Mutating a minibinder against a GIY-YIG domain protein

The binder covered a largely helical surface of a GIY-YIG domain-containing protein from Bacillaceae. A patch of methionine, isoleucine and tyrosine side chains lay among charged residues, with a polar loop and an acidic strand residue alongside.

Target sequence: MLPTKEQLIQYLSDKMTNQDIAKIYDITFQKVIQLIKKYKINPNELRKVNKYTVYEHWLNHEVVYVGSGVWYRCRRIYNRRNSVHRQLMKDGNIDYKIVGEFDKEEEARDFEFRLIKKYKQLGQAKFNKQVN

Starting binder, 81 residues: QSSRIYTKKEMIEILRNFLKSGKTDPKTLREVKSAIPNSKLKASEKLRLAIIIRNLRKAKSKKEVEALKEKLRRLVKEIAQ

Computed backbone of the complex, before any changes:
């Protein structure tokens, strides 16, 4: 089973990595790269690689983490991340949402800070450190 | 071969029927897994489901299987909301 062109466009627009798409279809990430080329898709344009994103991690209808960075940061599992948070991501328990895209890193960090403050006031964003 | 695109409701029904069946044999898991890409679910929902089904294929104990089935029940409930 292989993704259609339209499905690939949707996945790339949702900032999925090639490896994530490969997991959905049980194929190699190299096959995903081949299909992107075959369909003449520009993944950099769809992922908006020159923008800075602000994103949310959701668990059980609550925000558990807010972050910012380039397109791939939203789904990236960093070794230095809180171990419970990492395991939730590895187990497929986190839902991901892009909530802002900015030309400048400072704009994204400012928006990220405001969202962390908002969610902390609601008793959420538990994997974020406290903001002052 | 023709491929079918499942609506969100149809995919939820497939998952519920899988859970009711109690079956986790390789053939059943392949059938459920093959439906996920061809559904109108969100990309993140497809990925989360695919991970659970892969883990069910790899599970080595009844305890693991039941924990994964419970994860799947919760996810289906979230998708249905």
């Amino acid at each position: 089973m292989l993704p259609t062109k339209e499905q690939l466009i949707q996945y790339l627009s949702d900032k999925m990595t090639n490896q994530d798409i490969a997991k959905i279809y049980d194929i190699t990430f190299q096959k995903v790269i081949q299909l992107i080329k075959k369909y003449k898709i520009n993944p950099n344009e769809l992922r908006k690689v020159n923008k800075y994103t602000v994103y949310e991690h959701w668990l059980n209808h609550e925000v558990v983490y807010v972050g910012s960075g380039v397109w791939y940061r939203c789904r990236r599992i960093y070794n230095r991340r809180n171990s419970v948070h990492r395991q939730l991501m590895k187990d497929g328990n986190i839902d991901y949402k892009i909530v802002g895209e900015f030309d400048k890193e400072e704009e994204a960090r400012d928006f990220e800070f405001r969202l962390i403050k908002k969610y902390k006031q609601l008793g959420q964003a538990k994997f974020n450190k406290q903001v002052n | 071969q023709s491929s079918r695109i499942y609506t969100k409701k149809e995919m939820i029904e497939i998952l519920r029927n899988f859970l009711k069946s109690g079956k986790t044999d390789p053939k059943t898991l392949r059938e459920v897994k093959s439906a996920i890409p061809n559904s109108k679910l969100k990309a993140s929902e497809k990925l989360r489901l695919a991970i659970i089904i892969r883990n069910l294929r790899k599970a080595k104990s009844k305890k693991e299987v039941e924990a994964l089935k419970e994860k799947l029940r919760r996810l289906v409930k979230e998708i249905a909301q």

Every structure and outcome here was computed, and none was measured in a laboratory. Each variant was made from the running best, initially the starting binder, and compared with it. All mutations were in the binder.

The first variant combined N38->G and I51->M. Loop residue N38 had packed against target M1, while I51, in helix 3, grazed target K90, D91 and G92. Predicted affinity decreased. G38 hardly reached M1, and M51 only brushed target K23 and K90. Losing the loop's side chain may have cost useful packing.

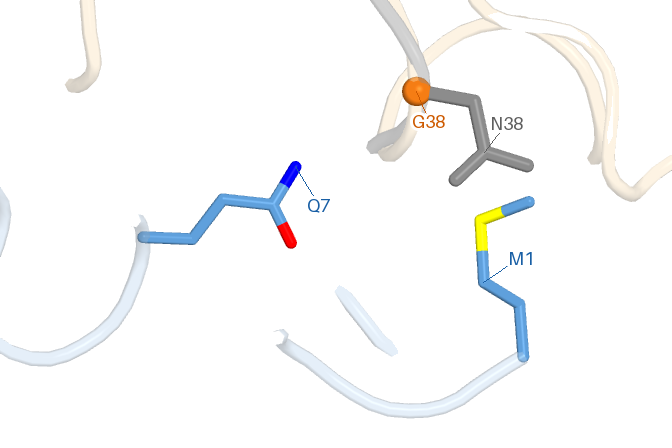
N38->G near target M1 and Q7, with the old side chain gray, the new one orange and target residues blue. Only one of the repeated predictions is pictured each time, with dashes for its possible hydrogen bonds; the text follows the consensus of the predictions, so the two can differ.

L47->Q, R48->L and R54->K all altered helix 3. L47 had nestled among target M16, D20, K23 and I24, R48 had hydrogen-bonded to the target G92 backbone, and R54 had skimmed target K23. Predicted affinity was far lower. No reliable bound arrangement emerged, perhaps because a polar amide replaced a packed leucine while the arginine's hydrogen bond was removed.

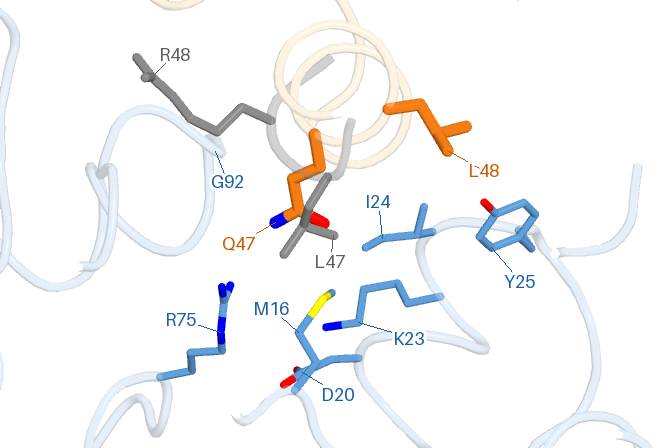
L47->Q and R48->L with target M16, D20, K23, I24 and G92.

L47->M and R54->E changed the same packed leucine and the arginine beside target K23. The pair was predicted to weaken binding greatly, and the binder's placement became uncertain. Methionine preserved hydrophobicity but not shape, and glutamate reversed a charge near an acidic part of the target. Either could have mattered.

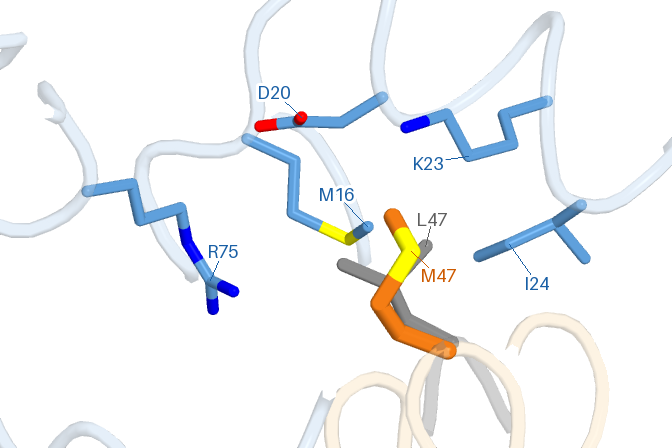
L47->M among target M16, D20, K23 and I24.

Next came L47->Y, R48->N and A50->E, at the leucine, the arginine against target G92 and N93, and an alanine just touching target K23 and I24. Predicted affinity fell sharply, with no dependable model of the complex. Tyrosine may have been too bulky, asparagine too short, or glutamate too polar beside I24.

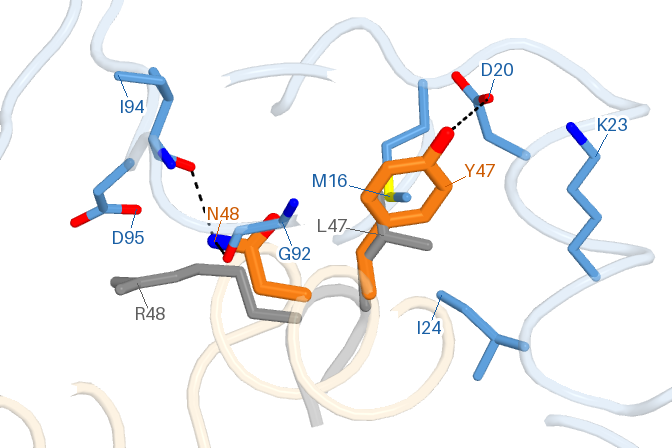
L47->Y and R48->N with target M16, I24, G92 and D95.

L47->H and I51->Y were joined by K71->N in helix 4. L47 had packed on the target's M16 and I24, I51 had grazed its loop around G92, and K71 had formed a salt bridge with its D91. Predicted affinity was much lower, and the binding geometry was unresolved. Rigid rings may have fitted poorly where branched aliphatic side chains had been.

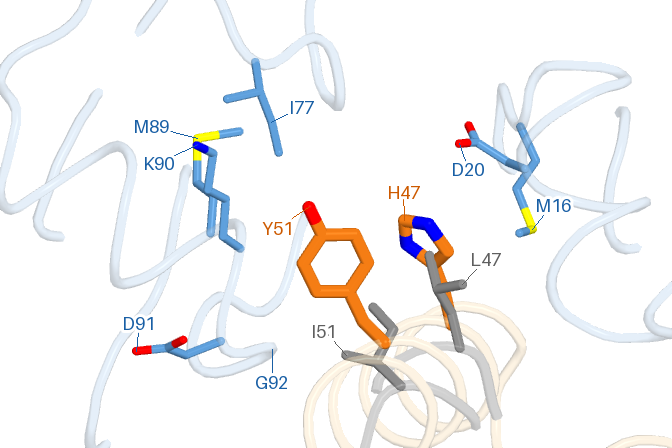
L47->H and I51->Y with target M16, D20, K90, D91 and G92.

K33->A shortened a helix 2 lysine lightly touching target K23, I24 and D26, while L47->K replaced the packed leucine. This variant was predicted to weaken binding severely and could not be placed with confidence. Although target D20 offered an opposite charge, lysine probably suited the nonpolar surfaces of M16 and I24 poorly.

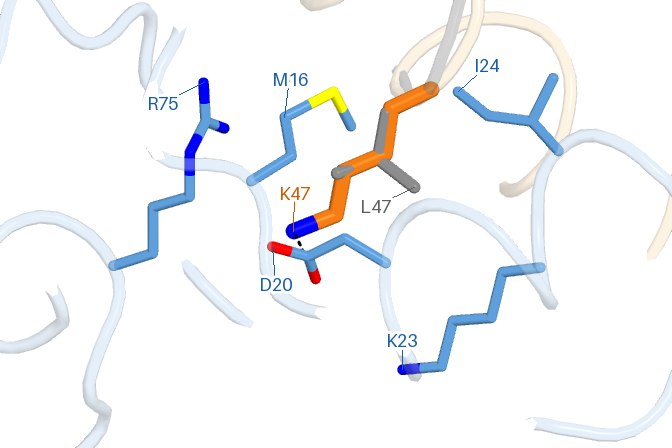
L47->K near target M16, D20, K23 and I24.

P37->I was paired with L47->M. Besides the leucine, this changed a helix 2 proline that packed on target M1, I24 and Y25 and made a backbone hydrogen bond to target Q7. Predicted affinity dropped steeply, leaving no trustworthy complex. Both replacements were nonpolar, suggesting that shape mattered as well as hydrophobicity.

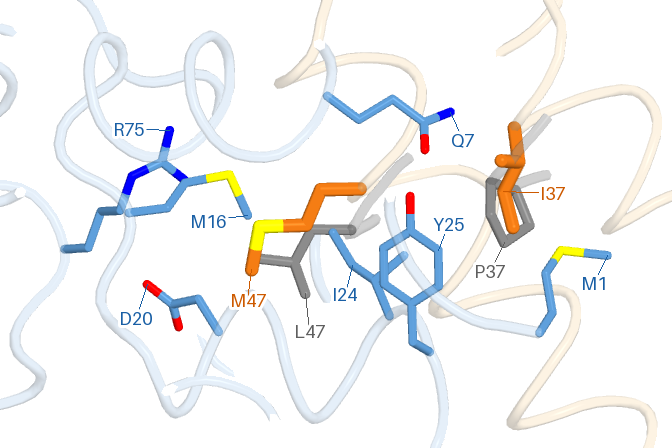
P37->I and L47->M with target M1, M16, I24 and Y25.

P37->I then appeared with E78->Y, replacing that proline and a helix 4 glutamate that skimmed target N60 and H61. Predicted affinity was lower. Y78 packed and hydrogen-bonded with target D95, but I37 no longer packed on target I24. Binder N38 and K46 also lost contacts, so the larger side chains may have unsettled their neighbours.

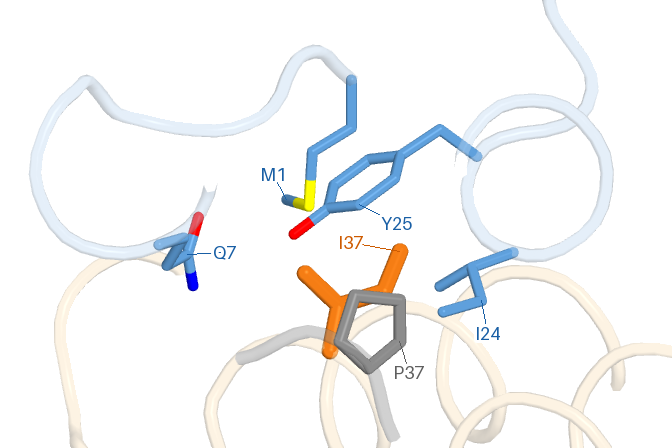
P37->I beside target M1, Q7, I24 and Y25.

K33->E and E78->Q altered two lightly engaged residues, near target D26 and H61 respectively. Together they were predicted to weaken binding. E33 put a negative charge beside D26, and Q78 found no lasting partner. Repulsion plausibly outweighed a new hydrogen bond from binder R54 to the target K23 backbone.

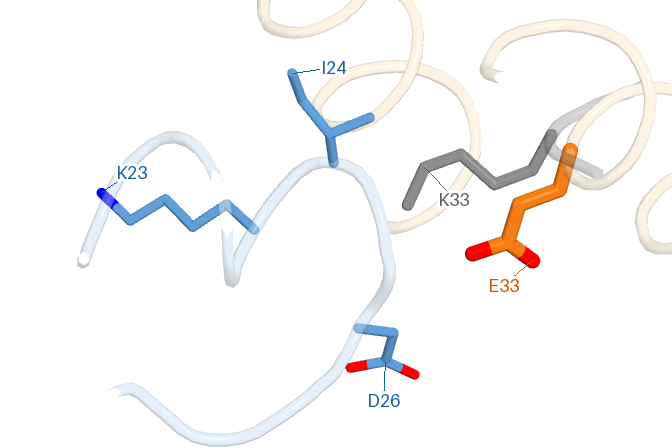
K33->E near target K23, I24 and D26.

S34->A changed a helix 2 serine without a steady target contact, and K71->Q changed the lysine paired with target D91. Predicted affinity increased, making this the running best. Q71 hydrogen-bonded to the D91 backbone and to target N93, while A34 brushed target M1. Binder R48 gained packing on target I94, and I51 on D91 and G92. An amide can both donate and accept hydrogen bonds, which may have suited this loop, though the mutations were not separated.

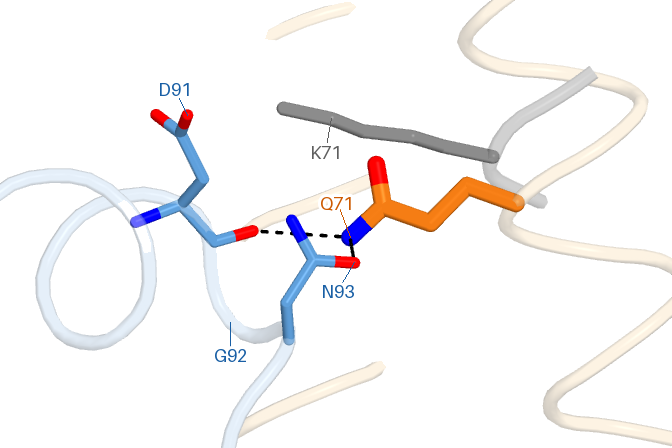
K71->Q with target D91, G92 and N93.

K33->R and L49->A followed. In the new running best, K33 formed a salt bridge with target D26 and hydrogen-bonded to the target I24 backbone; L49 had no steady target contact. Predicted affinity decreased greatly. R33 bonded to the K23 and I24 backbones but lost the salt bridge, and the recent packing gains of R48 and I51 disappeared. A49 remained off the interface, but shortening it might have loosened the binder's fold.

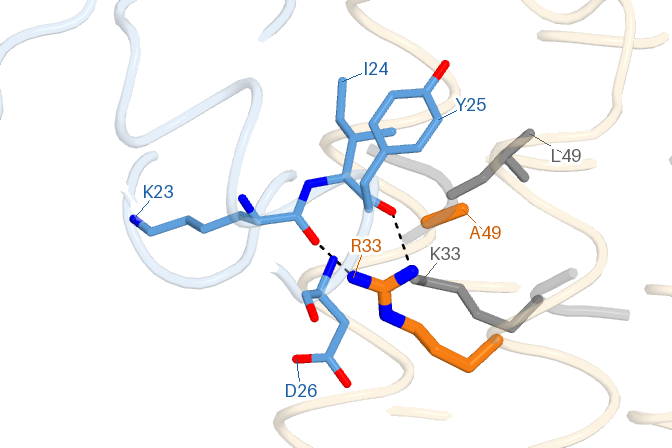
K33->R and L49->A with target K23, I24, Y25 and D26.

S44->T and L47->M replaced a serine grazing target R75 and D95 and the leucine on target M16 and I24. Predicted affinity was lower. T44 hydrogen-bonded to D95, and M47 kept the leucine's partners, showing that methionine could occupy the site. However, binder K33 lost its backbone hydrogen bond, R48 left target I94, and R54 approached the like-charged target K23, suggesting a less favorable overall fit.

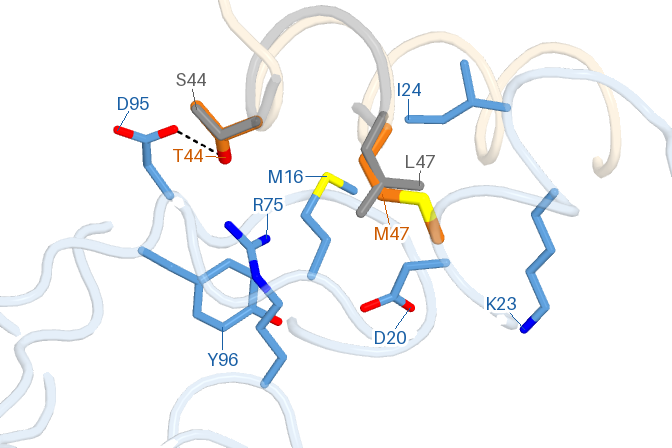
L47->M and S44->T with target M16, I24, R75 and D95.

A43->N and N55->D changed helix 3 residues that had packed on target Y11 and M16 and brushed target D91, respectively. They were predicted to weaken binding substantially. N43 kept the alanine's partners, D55 made no steady contact, and binder K33, K46 and I51 each lost an interaction. The larger asparagine may have shifted the helix, or D91 may have repelled the aspartate.

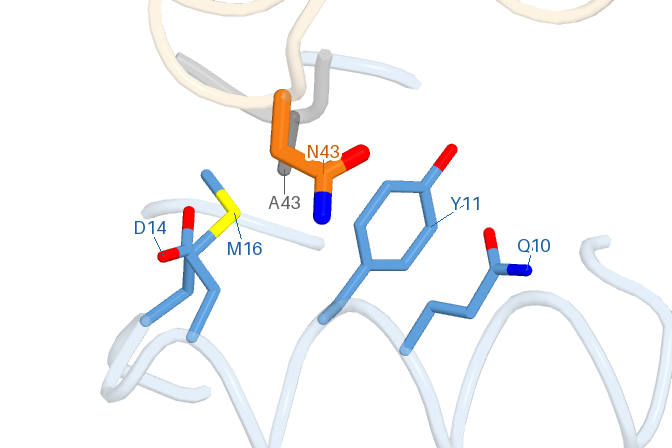
A43->N near target Q10, Y11, D14 and M16.

K33->M and A43->S replaced the lysine bridging to target D26 and the alanine against target Y11 and M16. The variant was predicted to strengthen binding and became the running best. S43 retained that packing and hydrogen-bonded to target D14, and binder R54 gained packing on target K23. M33 touched the target only lightly, and P37 and R48 lost some packing. A small hydroxyl probably offered a useful bond with little added bulk, though serine was not tested alone.

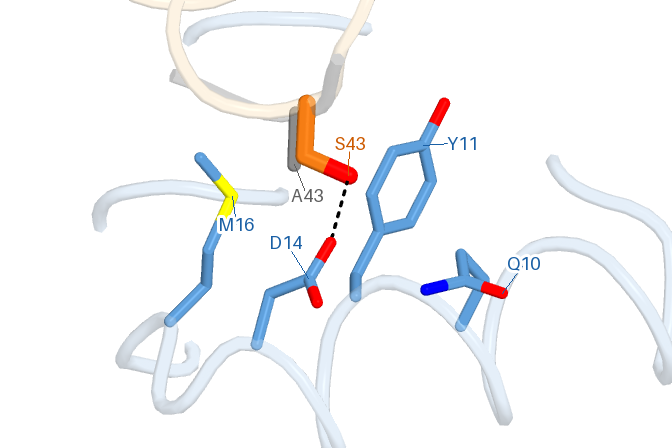
A43->S near target Q10, Y11, D14 and M16.

R54->N and Q71->E came next. R54 now lay against target K23 and formed a salt bridge with target D26, while Q71 bonded to target D91 and N93. Predicted affinity was far lower, with no convincing bound orientation. Asparagine lacked arginine's reach and charge, and glutamate could not donate a hydrogen bond and probably faced repulsion from D91.

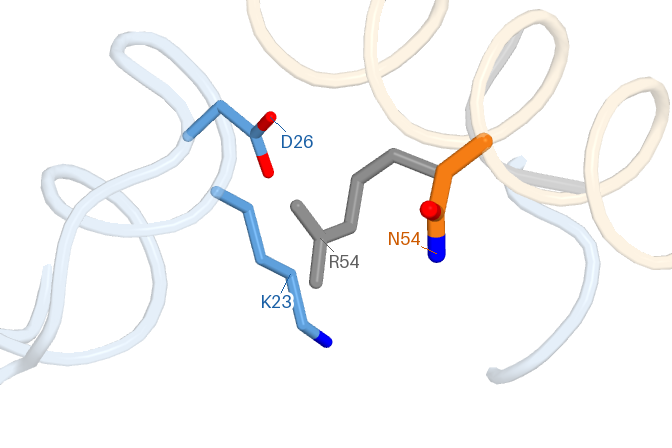
R54->N near target K23 and D26, with the variant overlaid on the earlier design's pose.

I52->R and R57->N changed a helix 3 isoleucine barely reaching target D91 and an arginine paired with target D26. Predicted affinity decreased. R52 hydrogen-bonded to the target's G92 backbone and N93, but Q71 lost its hold on that loop, and N57 had no steady partner. The new arginine apparently displaced existing bonds while a salt bridge was given up.

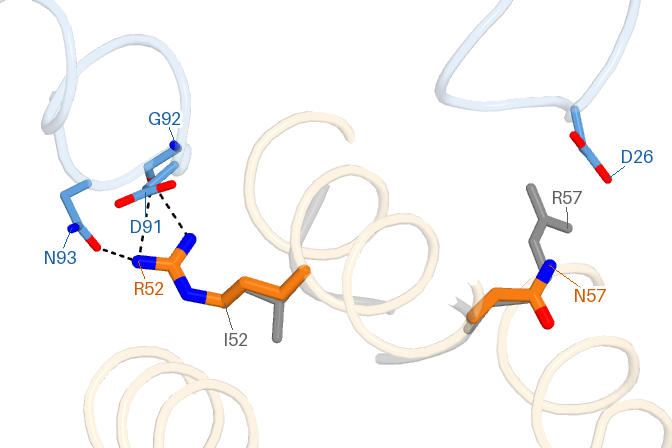
I52->R and R57->N with target D26, D91, G92 and N93.

S43->D, L47->M and R57->K altered the serine bonded to target D14, the packed leucine and the arginine bridging to target D26. Predicted affinity fell heavily, and the complex could not be modelled reliably. Because methionine had fitted once before and lysine conserved the charge, an aspartate facing D14 was a plausible, unproven cause.

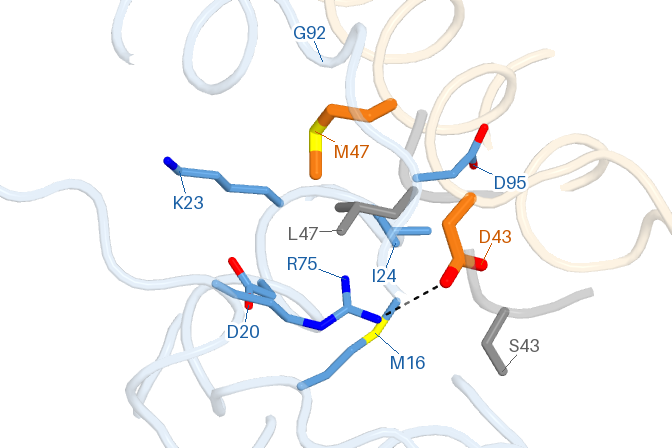
L47->M and S43->D with target M16, D20, K23 and I24.

S3->Y, P37->A and I53->M were combined. Only P37, by now packed just on target Y25, had made steady contact. Predicted affinity was higher, giving a new running best. A37 packed on target I24 and Y25 and made a backbone hydrogen bond to Y25. Binder M33 settled against target D26, and R48 against I94 and D95. Unlike proline, alanine has a backbone NH and no ring, which may have allowed a closer fit. Y3 and M53 stayed off the interface, so contacts did not explain any contribution from them.

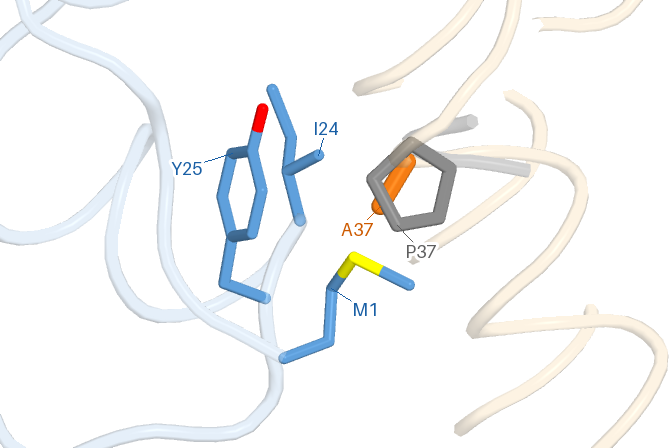
P37->A beside target M1, I24 and Y25.

A50->E, R54->E and E78->K replaced an alanine packed on target I24, the arginine paired with target D26, and a glutamate near the like-charged target D95. The combination was predicted to weaken binding greatly and gave no credible docking geometry. Any relief near D95 was probably overwhelmed by placing acids against I24 and D26.

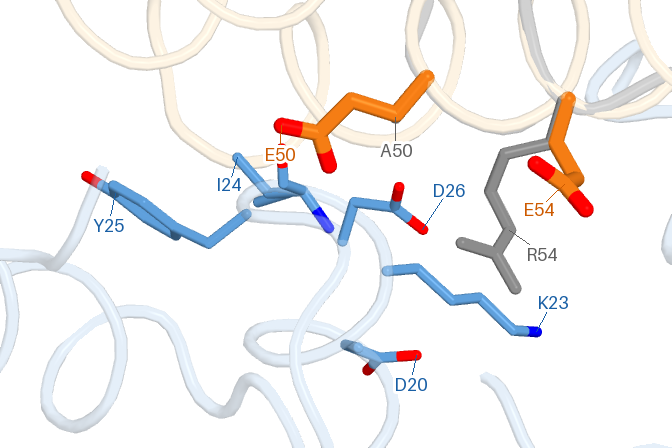
R54->E and A50->E near target D20, K23, I24 and D26, overlaid on the earlier design's pose.

The best design overall carried S3->Y, K33->M, S34->A, P37->A, A43->S, I53->M and K71->Q. Its interface was modelled with confidence, and its predicted affinity was far higher than the starting binder's.

Final binder: QSYRIYTKKEMIEILRNFLKSGKTDPKTLREVMAAIANSKLKSSEKLRLAIIMRNLRKAKSKKEVEALKEQLRRLVKEIAQ

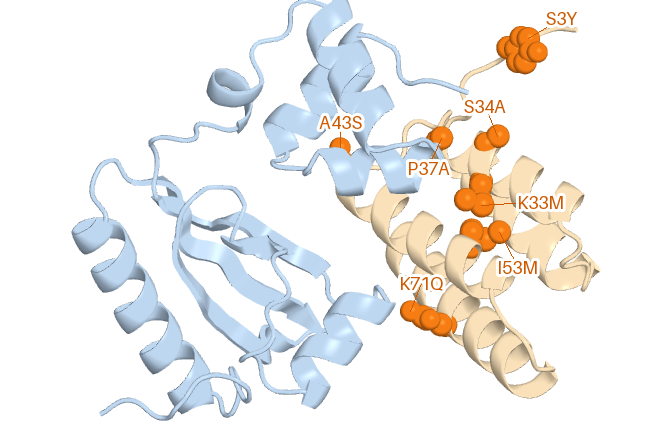
The whole final complex, with the target pale blue, the binder pale orange and side chains that differ from the start as orange spheres.

The predictions favored compact nonpolar side chains on the target's M16, I24 and Y25 patch: leucine at binder position 47 and alanine at 37 and 50. Every variant replacing L47 had lower predicted affinity, although each also carried other mutations. Nearby, the favored design had a small hydroxyl at 43 for target D14, K46 against target Y11 and N38 on target M1.

Around that patch, the predictions favored arginines at 54 and 57 for target D26. The target's stretch from D91 to D95 was best met by R48, packing from I51 and a neutral amide at 71. They argued against acids facing target D14, D26 or D91, against bulky or charged residues at 47, and against new hydrogen bonds that came at the expense of established contacts.